Engineer: The target is a DUF4097 family beta strand repeat protein from Pseudonocardiales bacterium.

Target sequence: MRPLSVTALRVVLLTTSTLAIAGCGTRIGTTTAQNSYTITEPVTSLRIDNPVGNTEIEATDTNTVSVAEQLRYTGEPPQTRSPVSGGRLSLSYICPGILDVNSCSVTYVLKVPRRLAVQIDGKVGVTTLTGLAGPLTLTSSTGDIDATGLTSAMVTARAEAGTITLGFTAPPTTVDAQAQVGSVTVRLPAGTAYAVDAGSQVGSADVTLQRDPGSLHRVTAHSQVGSVRVENG

Starting minibinder: SSRKTLKKLALLAIQYVKKGLSDEEIEEKTGELLVLVIKNEEDFEMFVEILKEEADEETAERIVRIAKKVLERN

Modelled complex:
Amino acid sequence: MRPLSVTALRVVLLTTSTLAIAGCGTRIGTTTAQNSYTITEPVTSLRIDNPVGNTEIEATDTNTVSVAEQLRYTGEPPQTRSPVSGGRLSLSYICPGILDVNSCSVTYVLKVPRRLAVQIDGKVGVTTLTGLAGPLTLTSSTGDIDATGLTSAMVTARAEAGTITLGFTAPPTTVDAQAQVGSVTVRLPAGTAYAVDAGSQVGSADVTLQRDPGSLHRVTAHSQVGSVRVENG
Amino acid sequence: SSRKTLKKLALLAIQYVKKGLSDEEIEEKTGELLVLVIKNEEDFEMFVEILKEEADEETAERIVRIAKKVLERN
Repeated sequence: MRPLSVTALRVVLLTTSTLAIAGCGTRIGTTTAQNSYTITEPVTSLRIDNPVGNTEIEATDTNTVSVAEQLRYTGEPPQTRSPVSGGRLSLSYICPGILDVNSCSVTYVLKVPRRLAVQIDGKVGVTTLTGLAGPLTLTSSTGDIDATGLTSAMVTARAEAGTITLGFTAPPTTVDAQAQVGSVTVRLPAGTAYAVDAGSQVGSADVTLQRDPGSLHRVTAHSQVGSVRVENG
Repeated sequence: SSRKTLKKLALLAIQYVKKGLSDEEIEEKTGELLVLVIKNEEDFEMFVEILKEEADEETAERIVRIAKKVLERN
């Protein structure tokens, strides 16, 4: 329990699943558990560091952040932290021991205020965002980034190996999407012309929406190996 | 780890070889991912299988050597 005036109402629902050997397809000794809590202190920005696991964020019209942590581990559970300082909520965890015997991962499932600024640093796993309106900075090492229903003015997405899909419902000001190995798709509202810088070193780049090099709506989409699409939709 | 995740890591390592990075540079860029993604012998065998499917023998063997070095240290 955190002792600070920053208010984190934490409801812990611990579900321990020890799967029987006859259960087929599951590892012996794998435990799953879920922690759920609500951040009621005002939050204007969110940082998530997720080394192994998925991150799912859905925008809401409320002023609170709802966090569900889905833990999966053998041996000791992940040690999660969720401090709030200066209006910034930071989610991270440590897996106990070097190479916890088999696996240690966290899937974050959040519901957040629509205008929250979000930074996600992932290593292994899928990042899925829906309906956000604040600035986004999304990085992944191996895993897909899928952010849709966006009204954000500024989005940066980088993946080492994975597919980046960004879908906007209002014209952004700045989009920068880059992959080393993987496809990049940026979908933007029709009725606006965009300044587009799109390319692929090994693969194709297709821009099928209205372009205007002088537009204040700038879209950069690149991949080293893979396809790039910038389109209405 | 899933085959899909192992494939992404394999393709990334292959790309670094094609870009001309040294063994030390590839080790630095992929080492943490190798440890996080390859958790057991089954994962490693699948990683090697994917490398052989996606790269020539020399490239695959080189990446296997780098992976073994990293995994043996951890």

Analyst: The structures and outcomes here are computed predictions, plausible but unconfirmed by measurement.

Engineer: What does Q to F at position 15, in the binder's first helix, do?

Analyst: It scores far above the starting design and becomes the template. Q15 rests against the target's V181 alone, whereas F15 also reaches Q180, Q224 and V225. The aromatic ring probably buries more nonpolar surface between these two target loops.

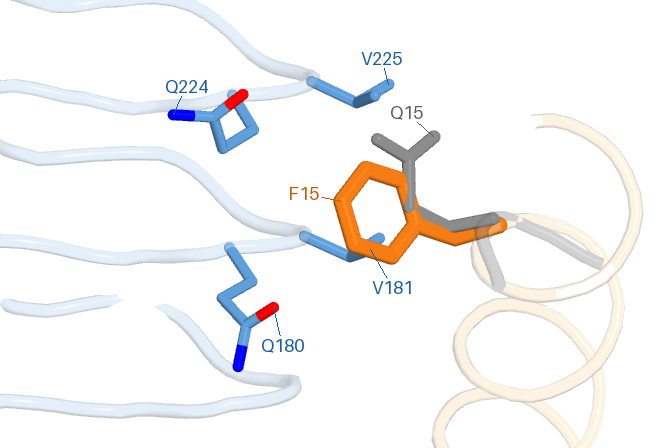
Q to F at position 15 with target Q180, V181, Q224 and V225; close-ups show the old side chain gray, the new orange and target residues blue. Dashes in these pictures mark polar contacts in a single prediction; some don't hold up in repeat predictions, and the text doesn't count them.

Engineer: And next door, Y to K at position 16?

Analyst: The ranking holds level, so the template stays. Both side chains only graze the target's E160 and Q180, and lysine forms no salt bridge with the glutamate.

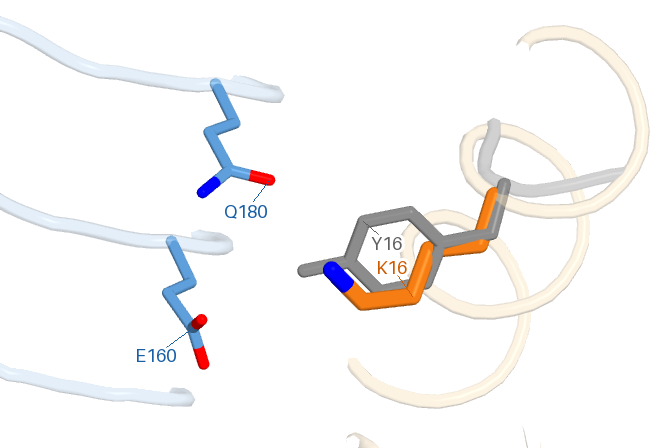
Y to K at position 16, with target E160 and Q180.

Engineer: How about A to M at position 13, in the same helix?

Analyst: It scores about the same and is dropped. Neither residue has a lasting contact with the target. The binder's K39 picks up target N102, to no evident benefit.

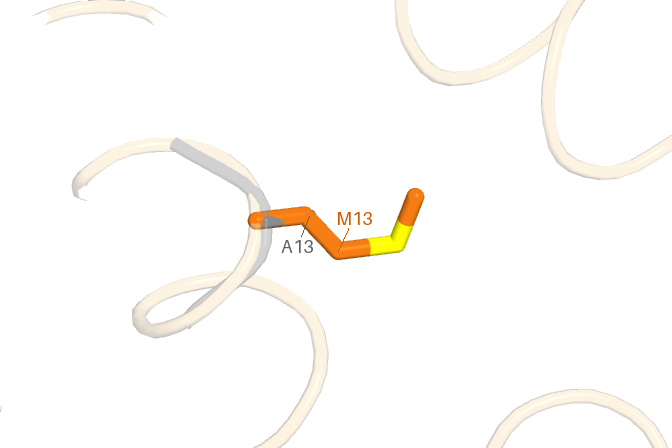
A to M at position 13, with no target residue near enough to draw.

Engineer: In the second helix, what about L to P at position 33?

Analyst: That is expected to hurt badly. Leucine lies against the target's S141 and T142, which proline hardly reaches, and the binder's E32 loses its salt bridge to target K123. Proline lacks a backbone NH, so it may also distort the helix.

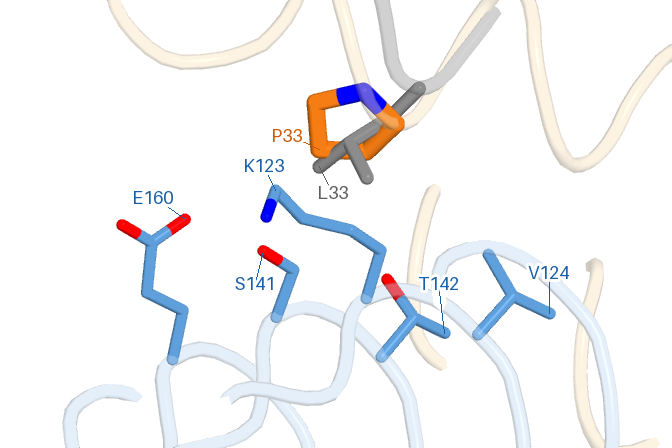
L to P at position 33, with target K123, V124, S141, T142 and E160.

Engineer: Take these together: K to H at position 8, E to D at 32 and L to Q at 33.

Analyst: The mutant ranks worse, and its pose shifts. In the first helix, H8 keeps the target's A161 and G162 but gives up lysine's contacts with T142 and G143 and its salt bridge to D144, which now pairs with the binder's K4. The shorter D32 still bridges to target K123 but no longer packs against it. Q33 stays on target S141 and hydrogen-bonds to T142 and E160. Lost packing may outweigh the new polar contacts, though no single edit can be blamed.

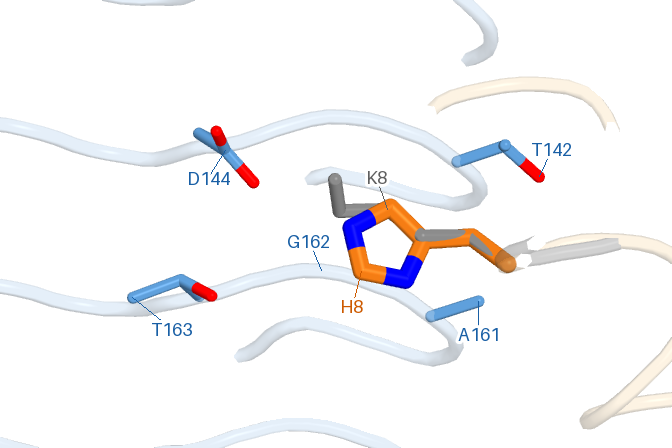
K to H at position 8, with the old binder laid onto the new pose and target T142, D144, A161, G162 and T163.

Engineer: What happens with L to K at position 36, in the second helix?

Analyst: It is expected to be a much weaker binder. Leucine nestles against the target's V52, K123 and V124, while lysine touches only P51 and V52. The binder's L33 gains contact with target K123, but the E32 salt bridge goes. A positive charge probably suits this patch of valines and a lysine poorly.

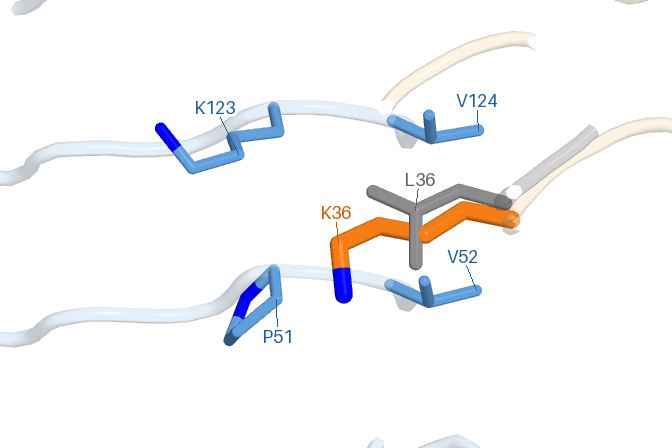
L to K at position 36, with target P51, V52, K123 and V124.

Engineer: Suppose we combine L to M at position 12, Y to Q at 16 and N to F at 40, in a loop?

Analyst: That scores far below the template, and the contacts don't explain why. M12 sits on the target's E160 as leucine does, Q16 loses only glancing contacts, and position 40 has no stable partner either way. The binder's L33 and K39 even gain target K123 and S103, respectively.

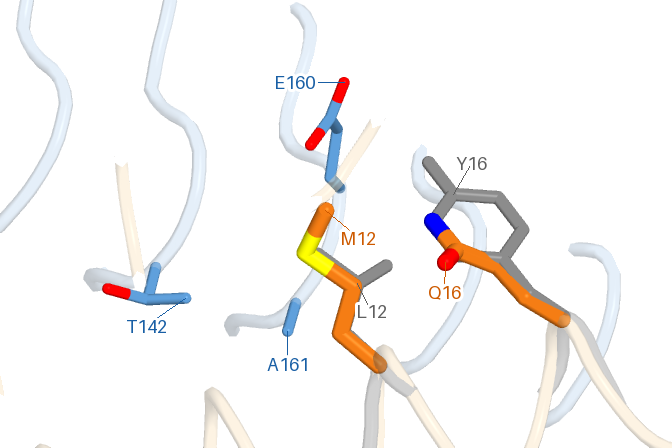
L to M at position 12 and Y to Q at 16, with the old binder laid onto the new pose and target T142, E160 and A161.

Engineer: And K to G at position 8, L to V at 12 and L to F at 33?

Analyst: It ranks much worse, and the model cannot place the binder reliably. In the template, these positions cover the target's loops around T142 and A161. Glycine removes a side chain, valine is less comfortable in a helix, and phenylalanine adds bulk; any could contribute.

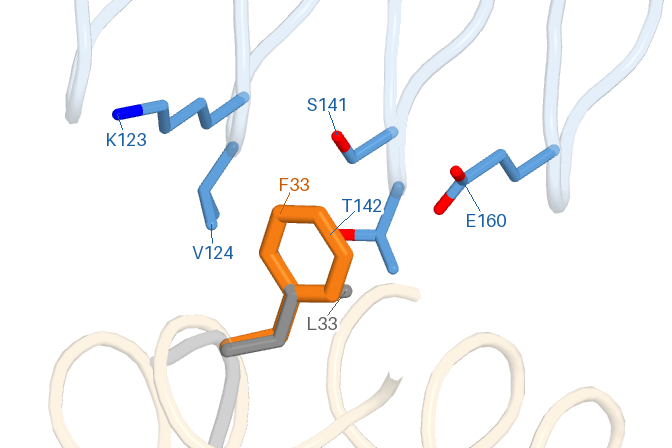
L to F at position 33, with the mutant laid onto the earlier design's pose and target K123, V124, S141, T142 and E160.

Engineer: What about V to F at position 35 in the second helix, N to E at 40 and N to R at 74, the C-terminus?

Analyst: They make no appreciable difference, and the template stands. F35 newly brushes the target's D100, R74 skims it as asparagine does, and E40 finds no steady partner. These positions appear peripheral.

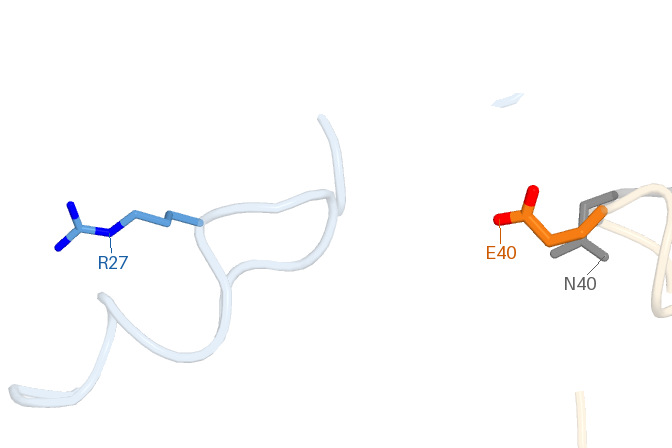
N to E at position 40, with target R27.

Engineer: In the fourth helix, K to R at position 69?

Analyst: It scores on a par with the template and is not kept. The charge is conserved, and neither residue engages the target. The binder's L33 adds a contact with target K123, without apparent effect.

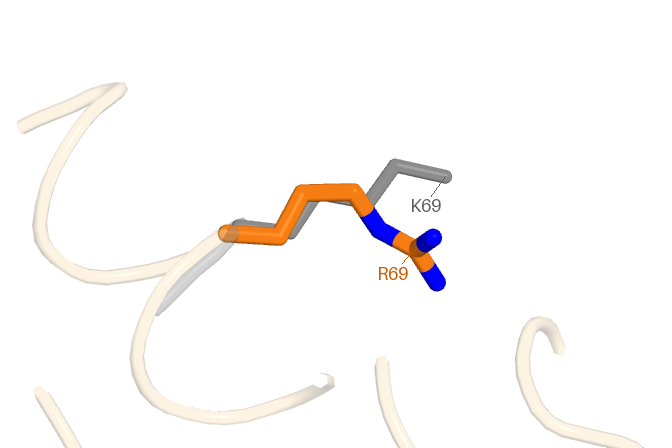
K to R at position 69, with no target residue near enough to draw.

Engineer: How do K to R at position 8, L to H at 9 and V to F at 37 fare together?

Analyst: They are expected to hurt severely, and no dependable pose emerges. In the template, K8 pairs with the target's D144, L9 grazes T142 and V37 leans on V124. Larger side chains might crowd the interface, or histidine might unsettle the binder's fold, but the effects can't be separated.

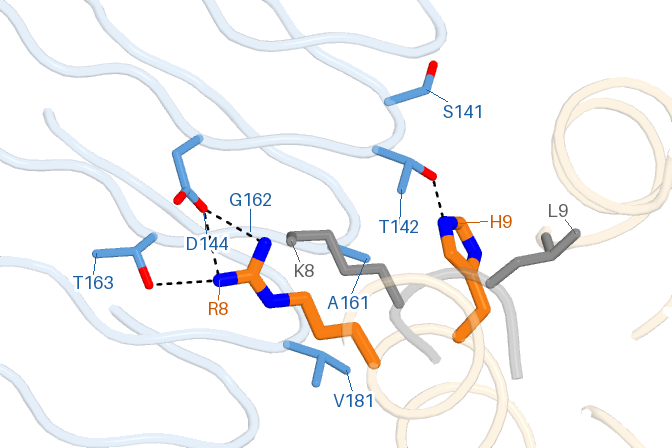
K to R at position 8 and L to H at 9, with target S141, T142, D144, A161, G162, T163 and V181.

Engineer: And L to M at position 11, in the first helix?

Analyst: The ranking is essentially unchanged, so leucine stays. Both nonpolar side chains make only light contact with the target's V181.

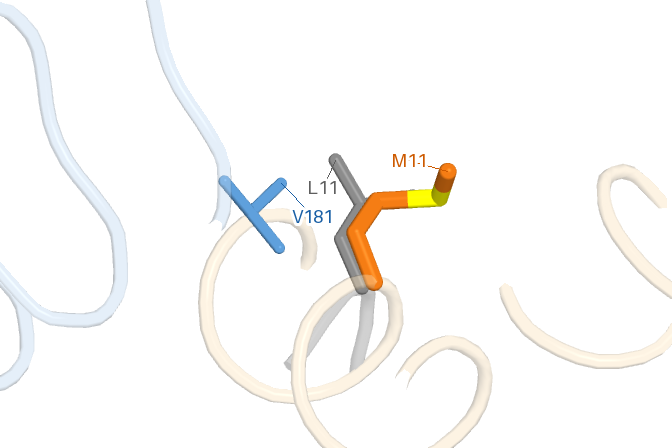
L to M at position 11, with target V181.

Engineer: What of K to Q at position 8, V to L at 35 and R to Q at 62, in the fourth helix?

Analyst: This mutant is expected to be a stronger binder and becomes the template, with all three edits. Q8 keeps the target's T142 and A161, loses G162, and trades the salt bridge for hydrogen bonds to D144 and the backbone of G143. The binder's K4 takes over the charge pairing with target D144. L35 just brushes target N102, and position 62 stays out of contact. The polar network is a plausible cause, though the glutamine is never tested alone.

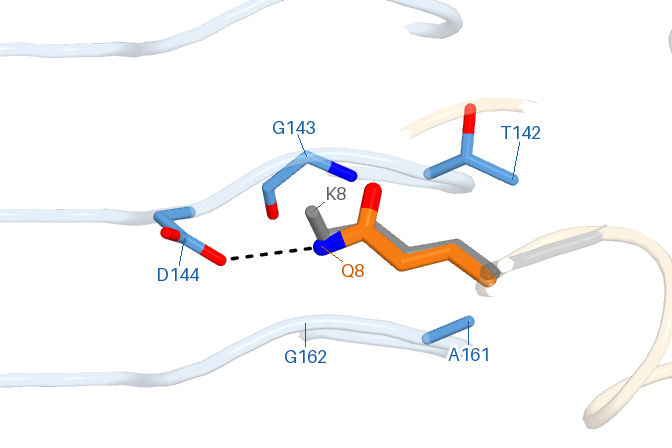
K to Q at position 8, with target T142, G143, D144, A161 and G162.

Engineer: From there, L to I at position 35?

Analyst: It ranks alongside the template, which keeps leucine. Isoleucine loses the faint touch on the target's N102, suggesting that contact matters little.

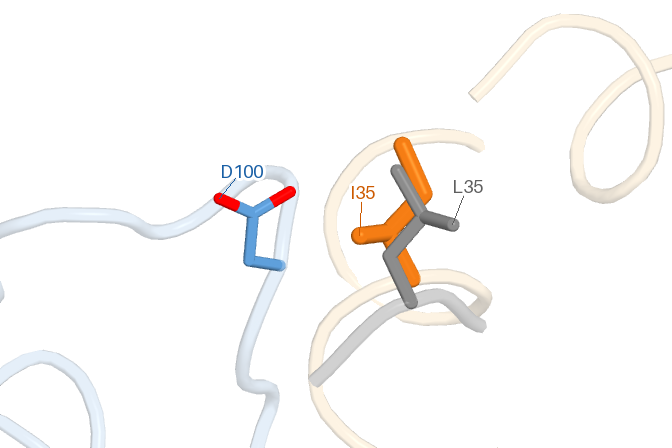
L to I at position 35, with target D100.

Engineer: And Q to Y at position 8, L to K at 12 and R to Y at 73, in the fourth helix?

Analyst: That scores far below the template. Y8 hydrogen-bonds to the target's D144 and T163 and rests on A161 and G162, but loses T142 and the G143 backbone bond. K12 keeps target E160, adding a salt bridge to it and a contact with A161. Position 73 makes no steady contact. The new pairings may not repay the lost fit and the cost of burying a charge, but the responsible edit is unknown.

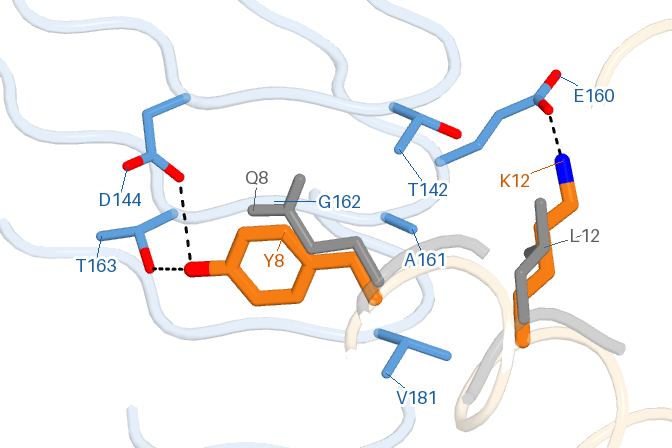
Q to Y at position 8 and L to K at 12, with target T142, D144, E160, A161, G162, T163 and V181.

Engineer: What does L to R at position 36 do?

Analyst: It ranks worse than the template. Arginine lies along the target's P51, V52 and V101, abandoning leucine's contacts with K123 and V124. Lysine leaves those same residues, which suggests the patch prefers a compact, uncharged side chain.

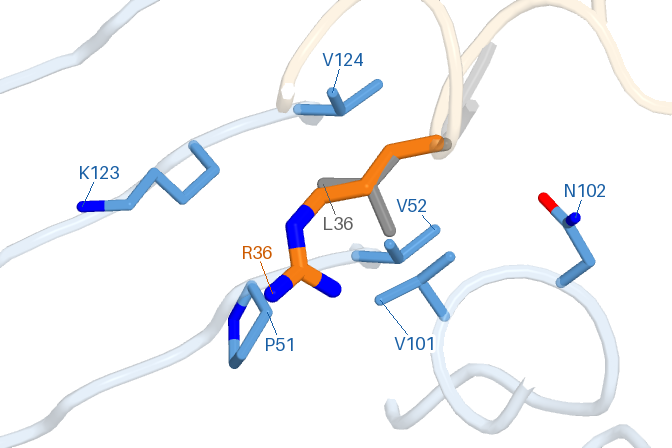
L to R at position 36, with target P51, V52, V101, N102, K123 and V124.

Engineer: Which design comes out best overall?

Analyst: The one with Q to F at position 15, K to Q at 8, V to L at 35 and R to Q at 62. It ranks far better than the start, with a confidently predicted interface.

Final sequence: SSRKTLKQLALLAIFYVKKGLSDEEIEEKTGELLLLVIKNEEDFEMFVEILKEEADEETAEQIVRIAKKVLERN

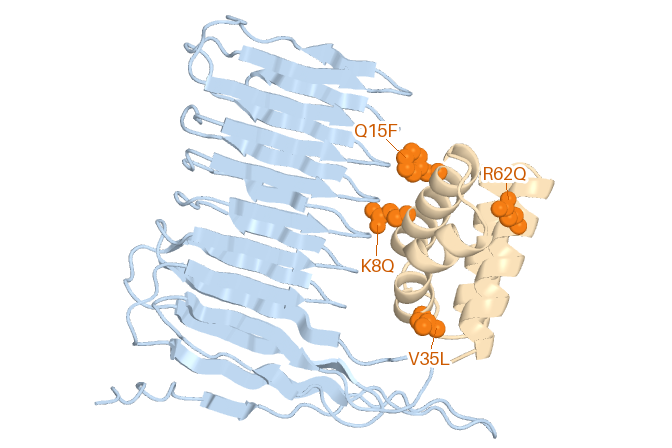
The whole final complex, with the target pale blue, the binder pale orange and side chains that differ from the start as orange spheres.

Engineer: So what does this target want from a binder?

Analyst: The predictions favor two helices laid across its loops. The clearest preferences are an aromatic ring at binder position 15, against target Q180, V181, Q224 and V225, and leucine at 36, against target V52, K123 and V124. With less certainty, they favor glutamine at 8, hydrogen-bonding to target G143 and D144, with the binder's K4 supplying a salt bridge.

Around these, the binder's L11, L12, L33 and V37 provide nonpolar packing, and its E32 pairs with target K123. Every mutant altering 12, 33 or 37 ranks worse, though mostly alongside other edits. The predictions argue against positive charge at 36 and proline at 33, and show little gain from extra salt bridges that come with lost packing elsewhere.